Binder swaps on a bacterial AAA+ ATPase domain, one design at a time

Target, an AAA+ ATPase domain-containing protein from Bacteria: MINRAIFQNLKNDLLHSNKIIVLYGARQTGKTTLADQIISSFEGRVLKINADELKYIDVFSSRDFNKMSLLVDGQDLLFIDEAQRIPDIGINLKILQDALPELKILVTGSSFFDLAGKISEPLTGRTITYTLYPFSLTEIRAQKSIFEI
Starting binder, an 89-residue helical minibinder: SSKEMKELIDELFDYIDEALEMGNQELEDVAAEAIMLSIEAMRSGETNLDLLINHFRELRKRLKDPKHKKIFDKIVDVLIRMVKAKARQ

All the structures and outcomes here come from a structure prediction model; nothing has been measured in an assay. AAA+ proteins typically use ATP to drive mechanical work in the cell.

The site on the target is mostly greasy, with charge at one edge. One target helix offers Leu137, Ile140, Arg141, Lys144, Ile146 and Phe147, with Ile149 just beyond it. Next to it are strand residues Thr129 and Thr131, loop residues Tyr133 and Phe135, and a second patch at Phe112 and Phe113. Binder helix 1 lies along the first target helix: Ile9, Leu12, Phe13, Ile16 and Leu20 supply greasy contact, while Asp10 and Asp17 form salt bridges with target Lys144 and Arg141. Binder helix 2 runs through the middle of the site, and helix 3 reaches Phe113 and Thr129. "The parent" below means the best design so far, beginning with the starting binder.

The first design carries A41M, on binder helix 2. Predicted affinity is essentially unchanged, so the parent stays. Ala41 sits against target Phe113, and Met41 does the same. The longer side chain is greasy too, which probably explains why the site accepts it without rewarding it.

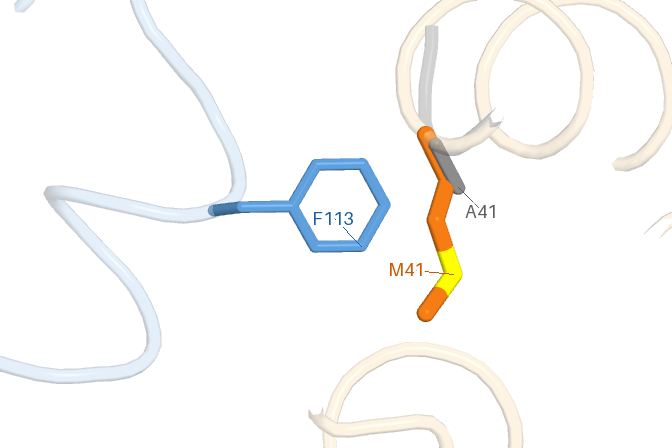
Close-up of A41M beside target Phe113, with the old side chain in gray, the new one in orange and the target residue in blue. Dashes in these pictures mark polar contacts in a single prediction; the text follows the consensus of the predictions, so the two can differ.

The next design pairs L20M on helix 1 with L37F on helix 2. The modelled interaction gets weaker, and the parent is kept. Met20 holds on to target Leu137 and Arg141 and adds Thr138; Phe37 keeps Phe112 and Tyr133 and adds Phe113. The losses are next door: binder Glu33 gives up its hydrogen bond and contact with target Thr131, and binder His55 leaves Phe112. The larger ring at 37 may crowd these neighbors, but the two swaps can't be separated.

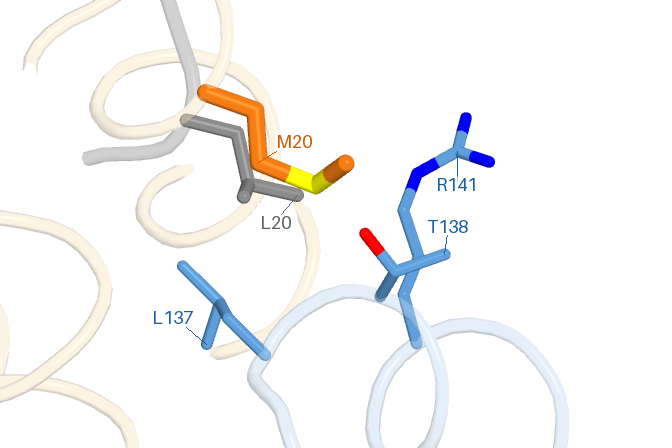
Close-up of L20M with target Leu137, Thr138 and Arg141.

Three swaps come together here: A32I and L37W on helix 2, and H55Y on helix 3. Predicted affinity decreases, so the parent doesn't change. Ile32 touches more of the target than Ala32 did, adding Tyr133, Ser136 and Ile140 to Leu137. Trp37 stays on Phe112 and swaps its packing on Tyr133 for a hydrogen bond to it. Tyr55 loses Phe112 and Thr129 and only grazes Thr131, while binder Glu33 again loses Thr131. Extra bulk at three nearby positions may cost more in fit than it adds in surface, though no single swap can be blamed.

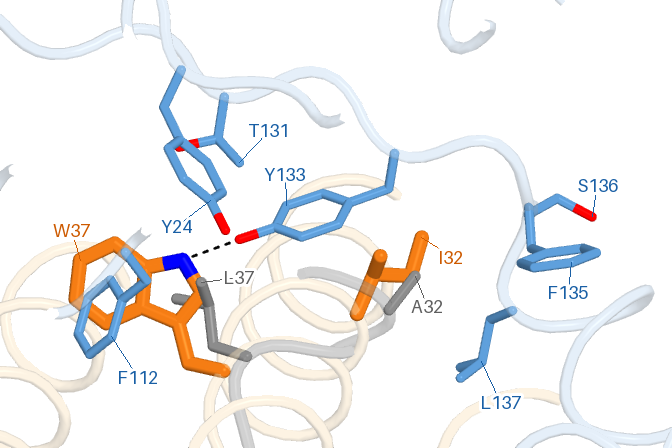
Close-up of A32I and L37W with target Tyr24, Phe112, Thr131, Tyr133, Phe135, Ser136 and Leu137.

M42Y, near the end of helix 2, is combined with H55G on helix 3. This one is also predicted to bind less well than the parent, which stays in place. Tyr42 still rests on target Ile149, as Met42 did. Gly55 has no side chain to offer, and the contacts His55 made with Phe112 and Thr129 disappear. Binder Glu33 also loses both Thr131 and Tyr133, while binder Met36 picks up target Gln28 and Ile146. The empty space at 55 is a plausible cause, but M42Y came along with it.

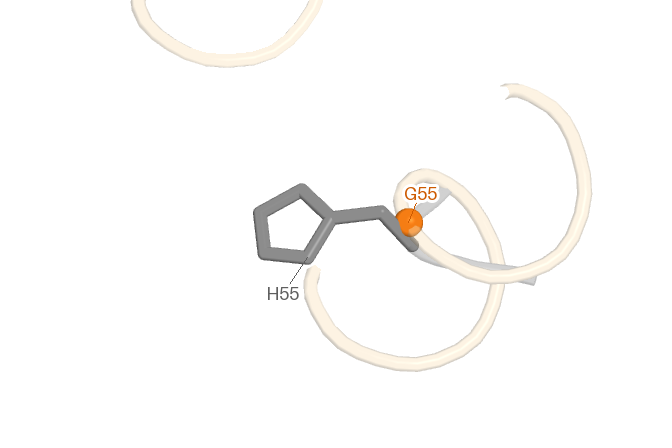
Close-up of H55G, with the old binder laid onto the new pose and no target residue close enough to be drawn.

I35L and L37S both fall on helix 2. The modelled interaction gets much weaker, and the parent stands. In the parent, Ile35 covers target Ile140 and Phe147, and Leu37 covers Phe112 and Tyr133. With the swaps, the model no longer settles on a reliable binding arrangement, so there are no new contacts to compare. Serine is small and polar, a poor replacement for leucine against aromatic rings, so it is the likelier problem, but that remains an inference.

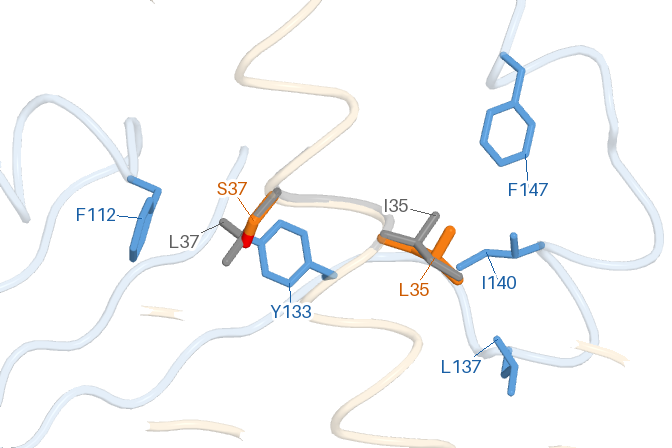
Close-up of I35L and L37S, with the variant laid onto the earlier design's pose, and target Phe112, Tyr133, Leu137, Ile140 and Phe147.

Another helix 2 pair is M36Q with A41M. Predicted affinity increases, and this design becomes the new parent. Gln36 keeps all of Met36's contacts, with target Tyr133, Phe135 and Ile140, and adds a hydrogen bond to the backbone of Phe135. Met41 sits on Phe113 as before, and binder Ala32 gains Ser136. Since A41M did nothing noticeable alone on the starting binder, the polar amide at 36 is the more likely source of the gain.

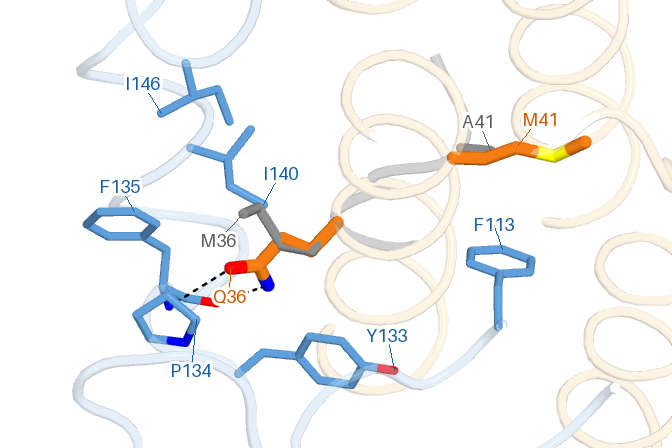
Close-up of M36Q and A41M with target Phe113, Tyr133, Pro134, Phe135, Ile140 and Ile146.

E33H and R43Y on helix 2 are joined by H55S on helix 3. The predicted interaction is far weaker, so the parent is retained. His33 keeps Glu33's hydrogen bond to target Thr131 and its contact with Tyr133, and Ser55 still touches Phe112. Tyr43 loses Arg43's hydrogen bond to the backbone of Ile146 and only brushes Ile146, Glu148 and Ile149. Small contacts from binder Ala32 and Leu51 go too. These changes look too modest to explain so large a drop.

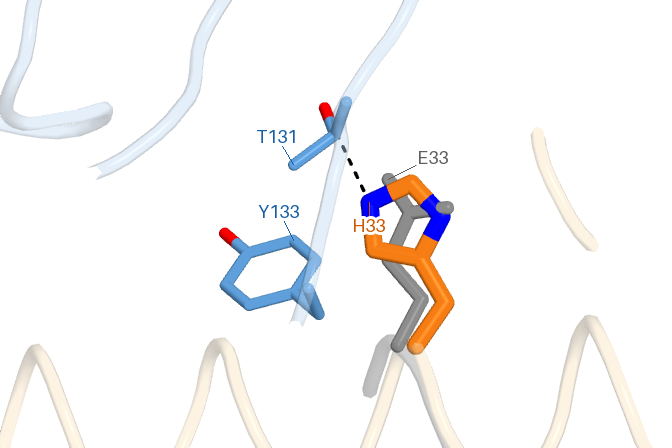
Close-up of E33H with target Thr131 and Tyr133.

I16H on helix 1 goes with E40D on helix 2. Predicted affinity falls sharply; the parent remains. Ile16 normally lies on target Leu137 and Arg141. Glu40 hydrogen-bonds to target Tyr24 and to the backbone of Phe112, and touches Phe113. No dependable pose comes out of the model for the double swap, so the fate of those contacts is unknown. Aspartate keeps the charge but is shorter, and may not reach as well; histidine could equally be at fault.

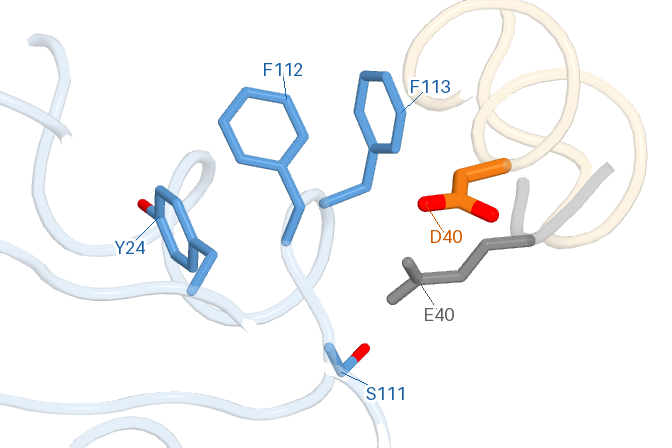
Close-up of E40D with target Tyr24, Ser111, Phe112 and Phe113.

This design has L20F on helix 1, I39T on helix 2 and K86R on helix 4. The outcome is a near tie, so the parent stays. Phe20 keeps target Leu137 and Arg141 and adds Thr138. Thr39 has only light contact with Ile146 and Phe147, where Ile39 was well packed, and residue 86 grazes Ile149 with either side chain. Binder Asp17 loses its packing on Arg141. The larger surface at 20 may offset the smaller one at 39.

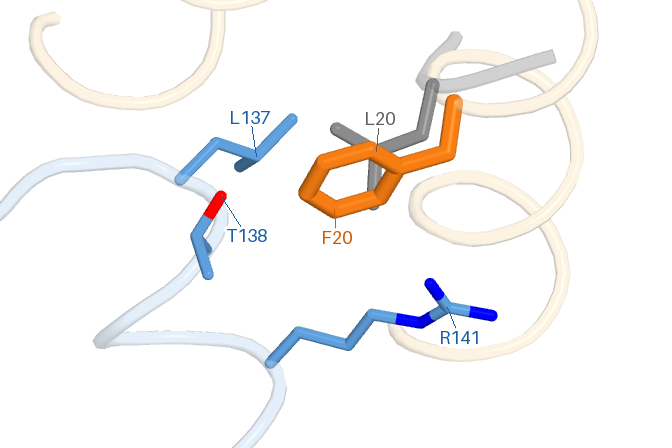
Close-up of L20F with target Leu137, Thr138 and Arg141.

F13S on helix 1 is combined with Q36I and E40W on helix 2. The modelled interaction weakens greatly, leaving the parent as it was. Phe13 had covered target Arg141, Lys144 and Phe147, Gln36 had bonded to the backbone of Phe135, and Glu40 had held Tyr24 and the backbone of Phe112. The model finds no trustworthy pose for the variant. All three swaps discard chemistry the parent was using, such as the aromatic ring at 13, and nothing here ranks them.

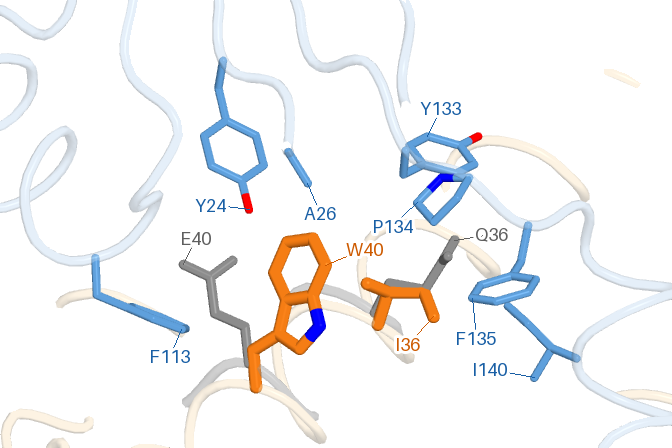
Close-up of E40W and Q36I with target Tyr24, Ala26, Phe113, Tyr133, Pro134, Phe135 and Ile140.

E33N, on helix 2, is tested alone. Predicted affinity increases, and the design takes over as parent. Glu33 had one hydrogen bond to target Thr131 and packed on Thr131 and Tyr133. Asn33 keeps that bond, adds one to the backbone of Thr131 and stays against Tyr133. Binder His55 also gains a hydrogen bond to Thr131. A neutral amide seems to suit this polar strand edge better than a charged acid.

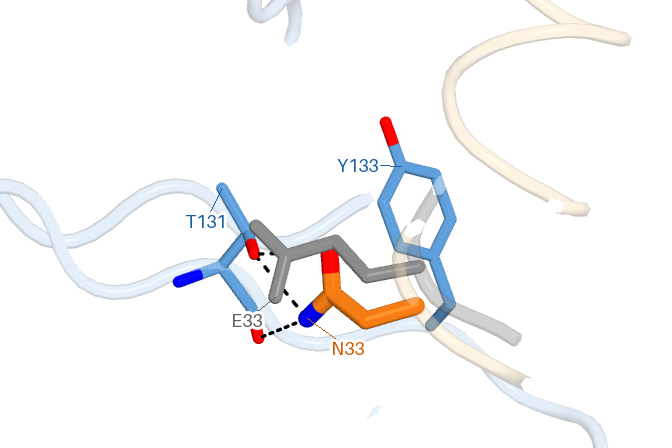
Close-up of E33N with target Thr131 and Tyr133.

R43P, late in helix 2, comes with E46R in the loop that follows. The computed binding becomes much weaker, and the parent holds. Arg43 had bonded to the backbone of target Ile146 and packed on Ile149, while Glu46 had rested on Phe113; neither replacement keeps any lasting contact. Binder Asn33 also loses both hydrogen bonds to Thr131. Proline disrupts helices, which may be why the damage spreads, but the charge reversal at 46 can't be excluded.

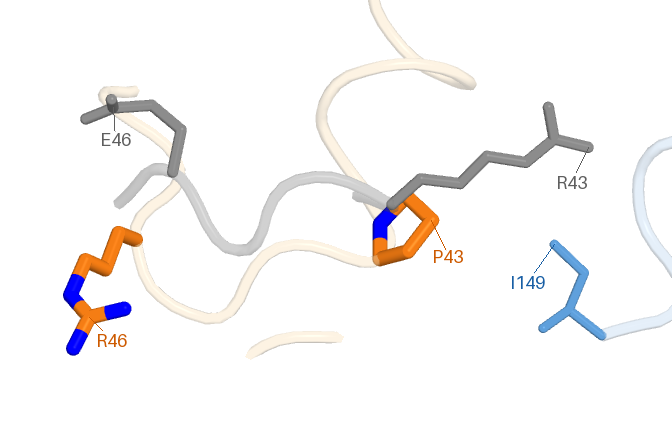
Close-up of R43P and E46R, with the old binder laid onto the new pose, and target Ile149.

L37P and M41A are both on helix 2. Predicted affinity drops by a large margin, so the parent stays. Pro37 still touches target Phe112 and Tyr133 but loses Phe113, and Ala41 remains on Phe113. Binder His55 loses its contacts with Thr131, while Leu51 and Leu52 gain a little. Alanine and methionine looked equivalent at 41 on the starting binder, so a proline inside the helix is the likelier cause.

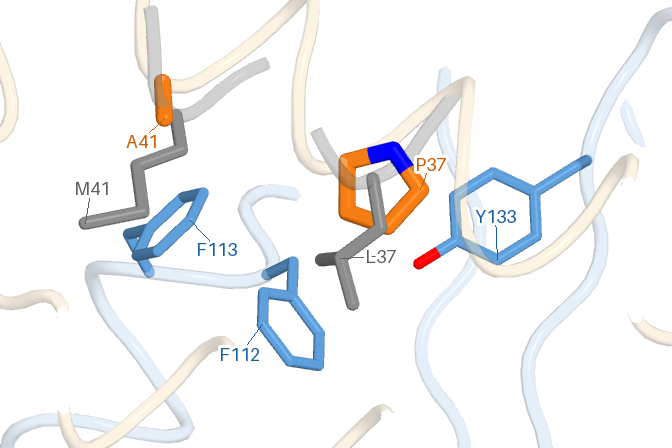
Close-up of L37P and M41A with target Phe112, Phe113 and Tyr133.

A19Y and L20Y are neighbors on helix 1. The prediction hardly moves, and the parent is unchanged. Tyr19 only skims target Leu137, just as Ala19 did. Tyr20 keeps Leu137 and Arg141 and adds both packing and a hydrogen bond at Thr138. Binder Phe13 gains Ile140, while Asp17 loses its packing on Arg141. These gains and losses may simply balance.

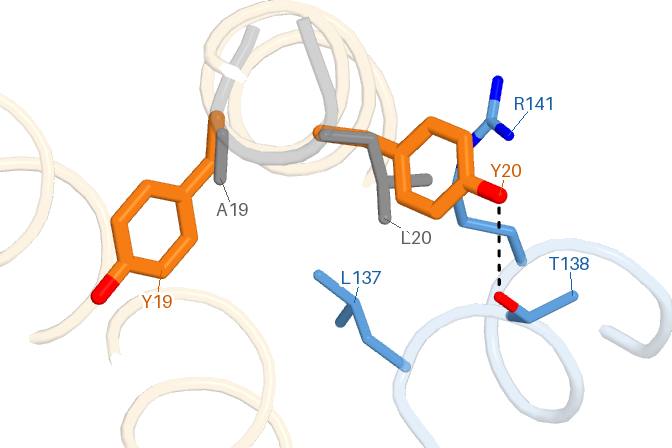
Close-up of L20Y and A19Y with target Leu137, Thr138 and Arg141.

Q36Y is a single swap on helix 2. The modelled interaction gets weaker, and the parent is kept. Tyr36 stays on target Tyr133 and reaches Pro134, but loses Phe135, Ile140 and the hydrogen bond to the backbone of Phe135. Binder Asn33 loses both hydrogen bonds to Thr131, though the backbone of binder Asp29 gains one to Tyr133. The ring is probably too bulky for the place glutamine fills.

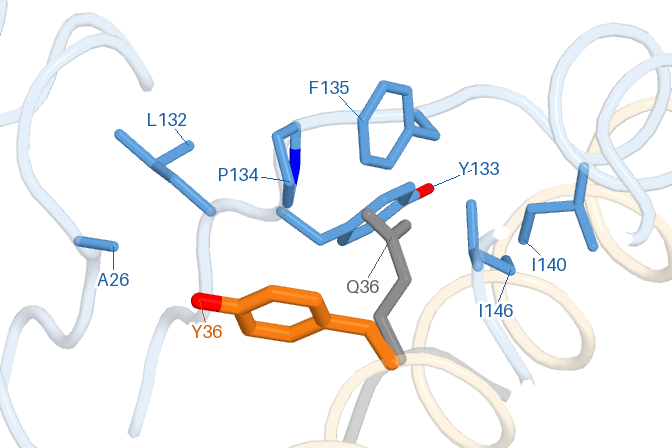
Close-up of Q36Y with target Ala26, Leu132, Tyr133, Pro134, Phe135, Ile140 and Ile146.

Q36M puts the starting residue back at that position, alone. Predicted affinity decreases, so the parent keeps its glutamine. Met36 packs on the same target residues, Tyr133, Phe135 and Ile140, but the hydrogen bond to the backbone of Phe135 is gone. Binder Asn33 and Glu40 each lose a hydrogen bond as well, to target Thr131 and Tyr24. With the packing preserved, the missing polar contact is the natural explanation.

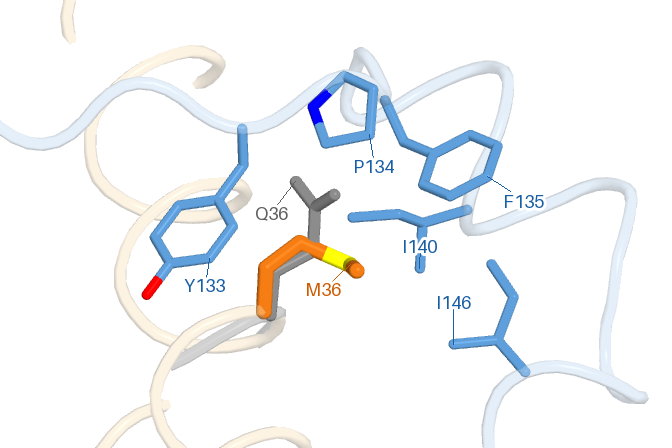
Close-up of Q36M with target Tyr133, Pro134, Phe135, Ile140 and Ile146.

E26T and A31I on helix 2 are combined with K86Y on helix 4. The modelled interaction gets stronger, and this design becomes the parent. Residue 26 has no lasting target contact before or after. Ile31 stays on target Leu137 with a larger greasy side chain, and Tyr86 packs on Ile149, which Lys86 only grazed. Binder Glu58 gains a hydrogen bond to the backbone of Thr129, while Arg43 loses its bond to the backbone of Ile146. More greasy surface at 31 and 86 may be what helps, but the swaps weren't separated.

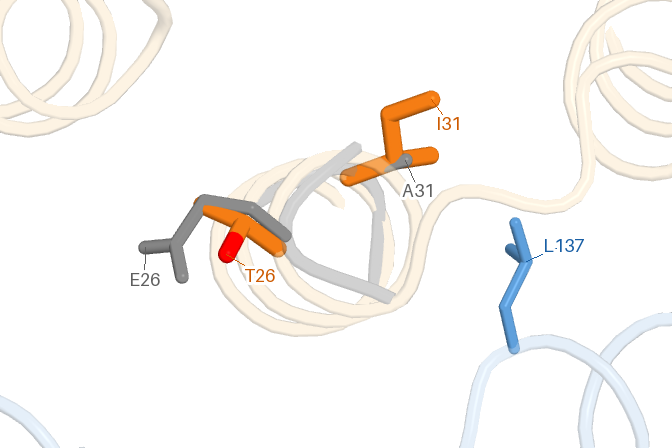
Close-up of A31I and E26T with target Leu137.

That last parent is the overall best, predicted to bind far better than the starting binder, with a confident modelled interface. It carries E26T, A31I, E33N, M36Q, A41M and K86Y: SSKEMKELIDELFDYIDEALEMGNQTLEDVIANAIQLSIEMMRSGETNLDLLINHFRELRKRLKDPKHKKIFDKIVDVLIRMVKAYARQ

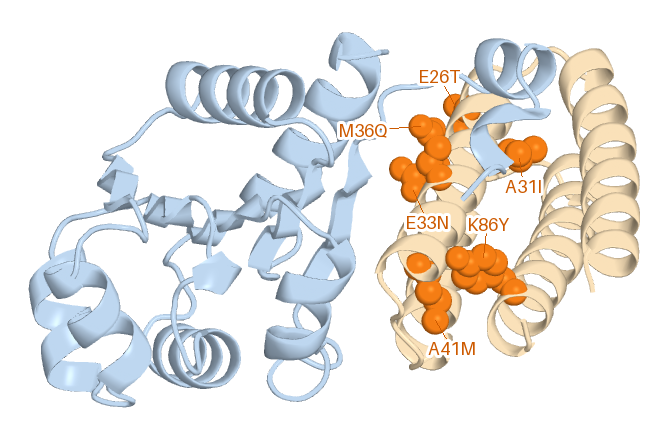
The whole final complex, with the target in pale blue, the binder in pale orange and the side chains that differ from the start as orange spheres.

So what does this target want from a binder? The predictions favor a greasy helix 1 along target Leu137 and Phe147, with acids at 10 and 17 facing Lys144 and Arg141, though those acids were never varied. Position 20 is forgiving: Phe and Tyr both came out level with Leu, in designs with other swaps.

The clearest lessons are on helix 2. Position 36 favors Gln, which packs and also bonds to the backbone of Phe135; Met and Tyr are each predicted to be weaker there when swapped alone. Position 33 favors Asn over Glu, facing Thr131. Position 41 takes Ala or Met.

Other advice is less certain, because the swaps came in groups. Keep Leu at 37, since Phe, Trp, Ser and Pro all appeared in weaker designs. Keep Glu at 40, where Asp and Trp accompanied large losses, and His at 55, where Tyr, Gly and Ser did no better. Arg43 looks worth keeping over Tyr or Pro, although its hydrogen bond to Ile146 is absent from the best design, so that bond doesn't seem essential. Ile31 and Tyr86 are reasonable choices for covering Leu137 and Ile149. Above all, avoid proline within helix 2, and be wary of giving up a polar contact at the center of the site for bulk alone.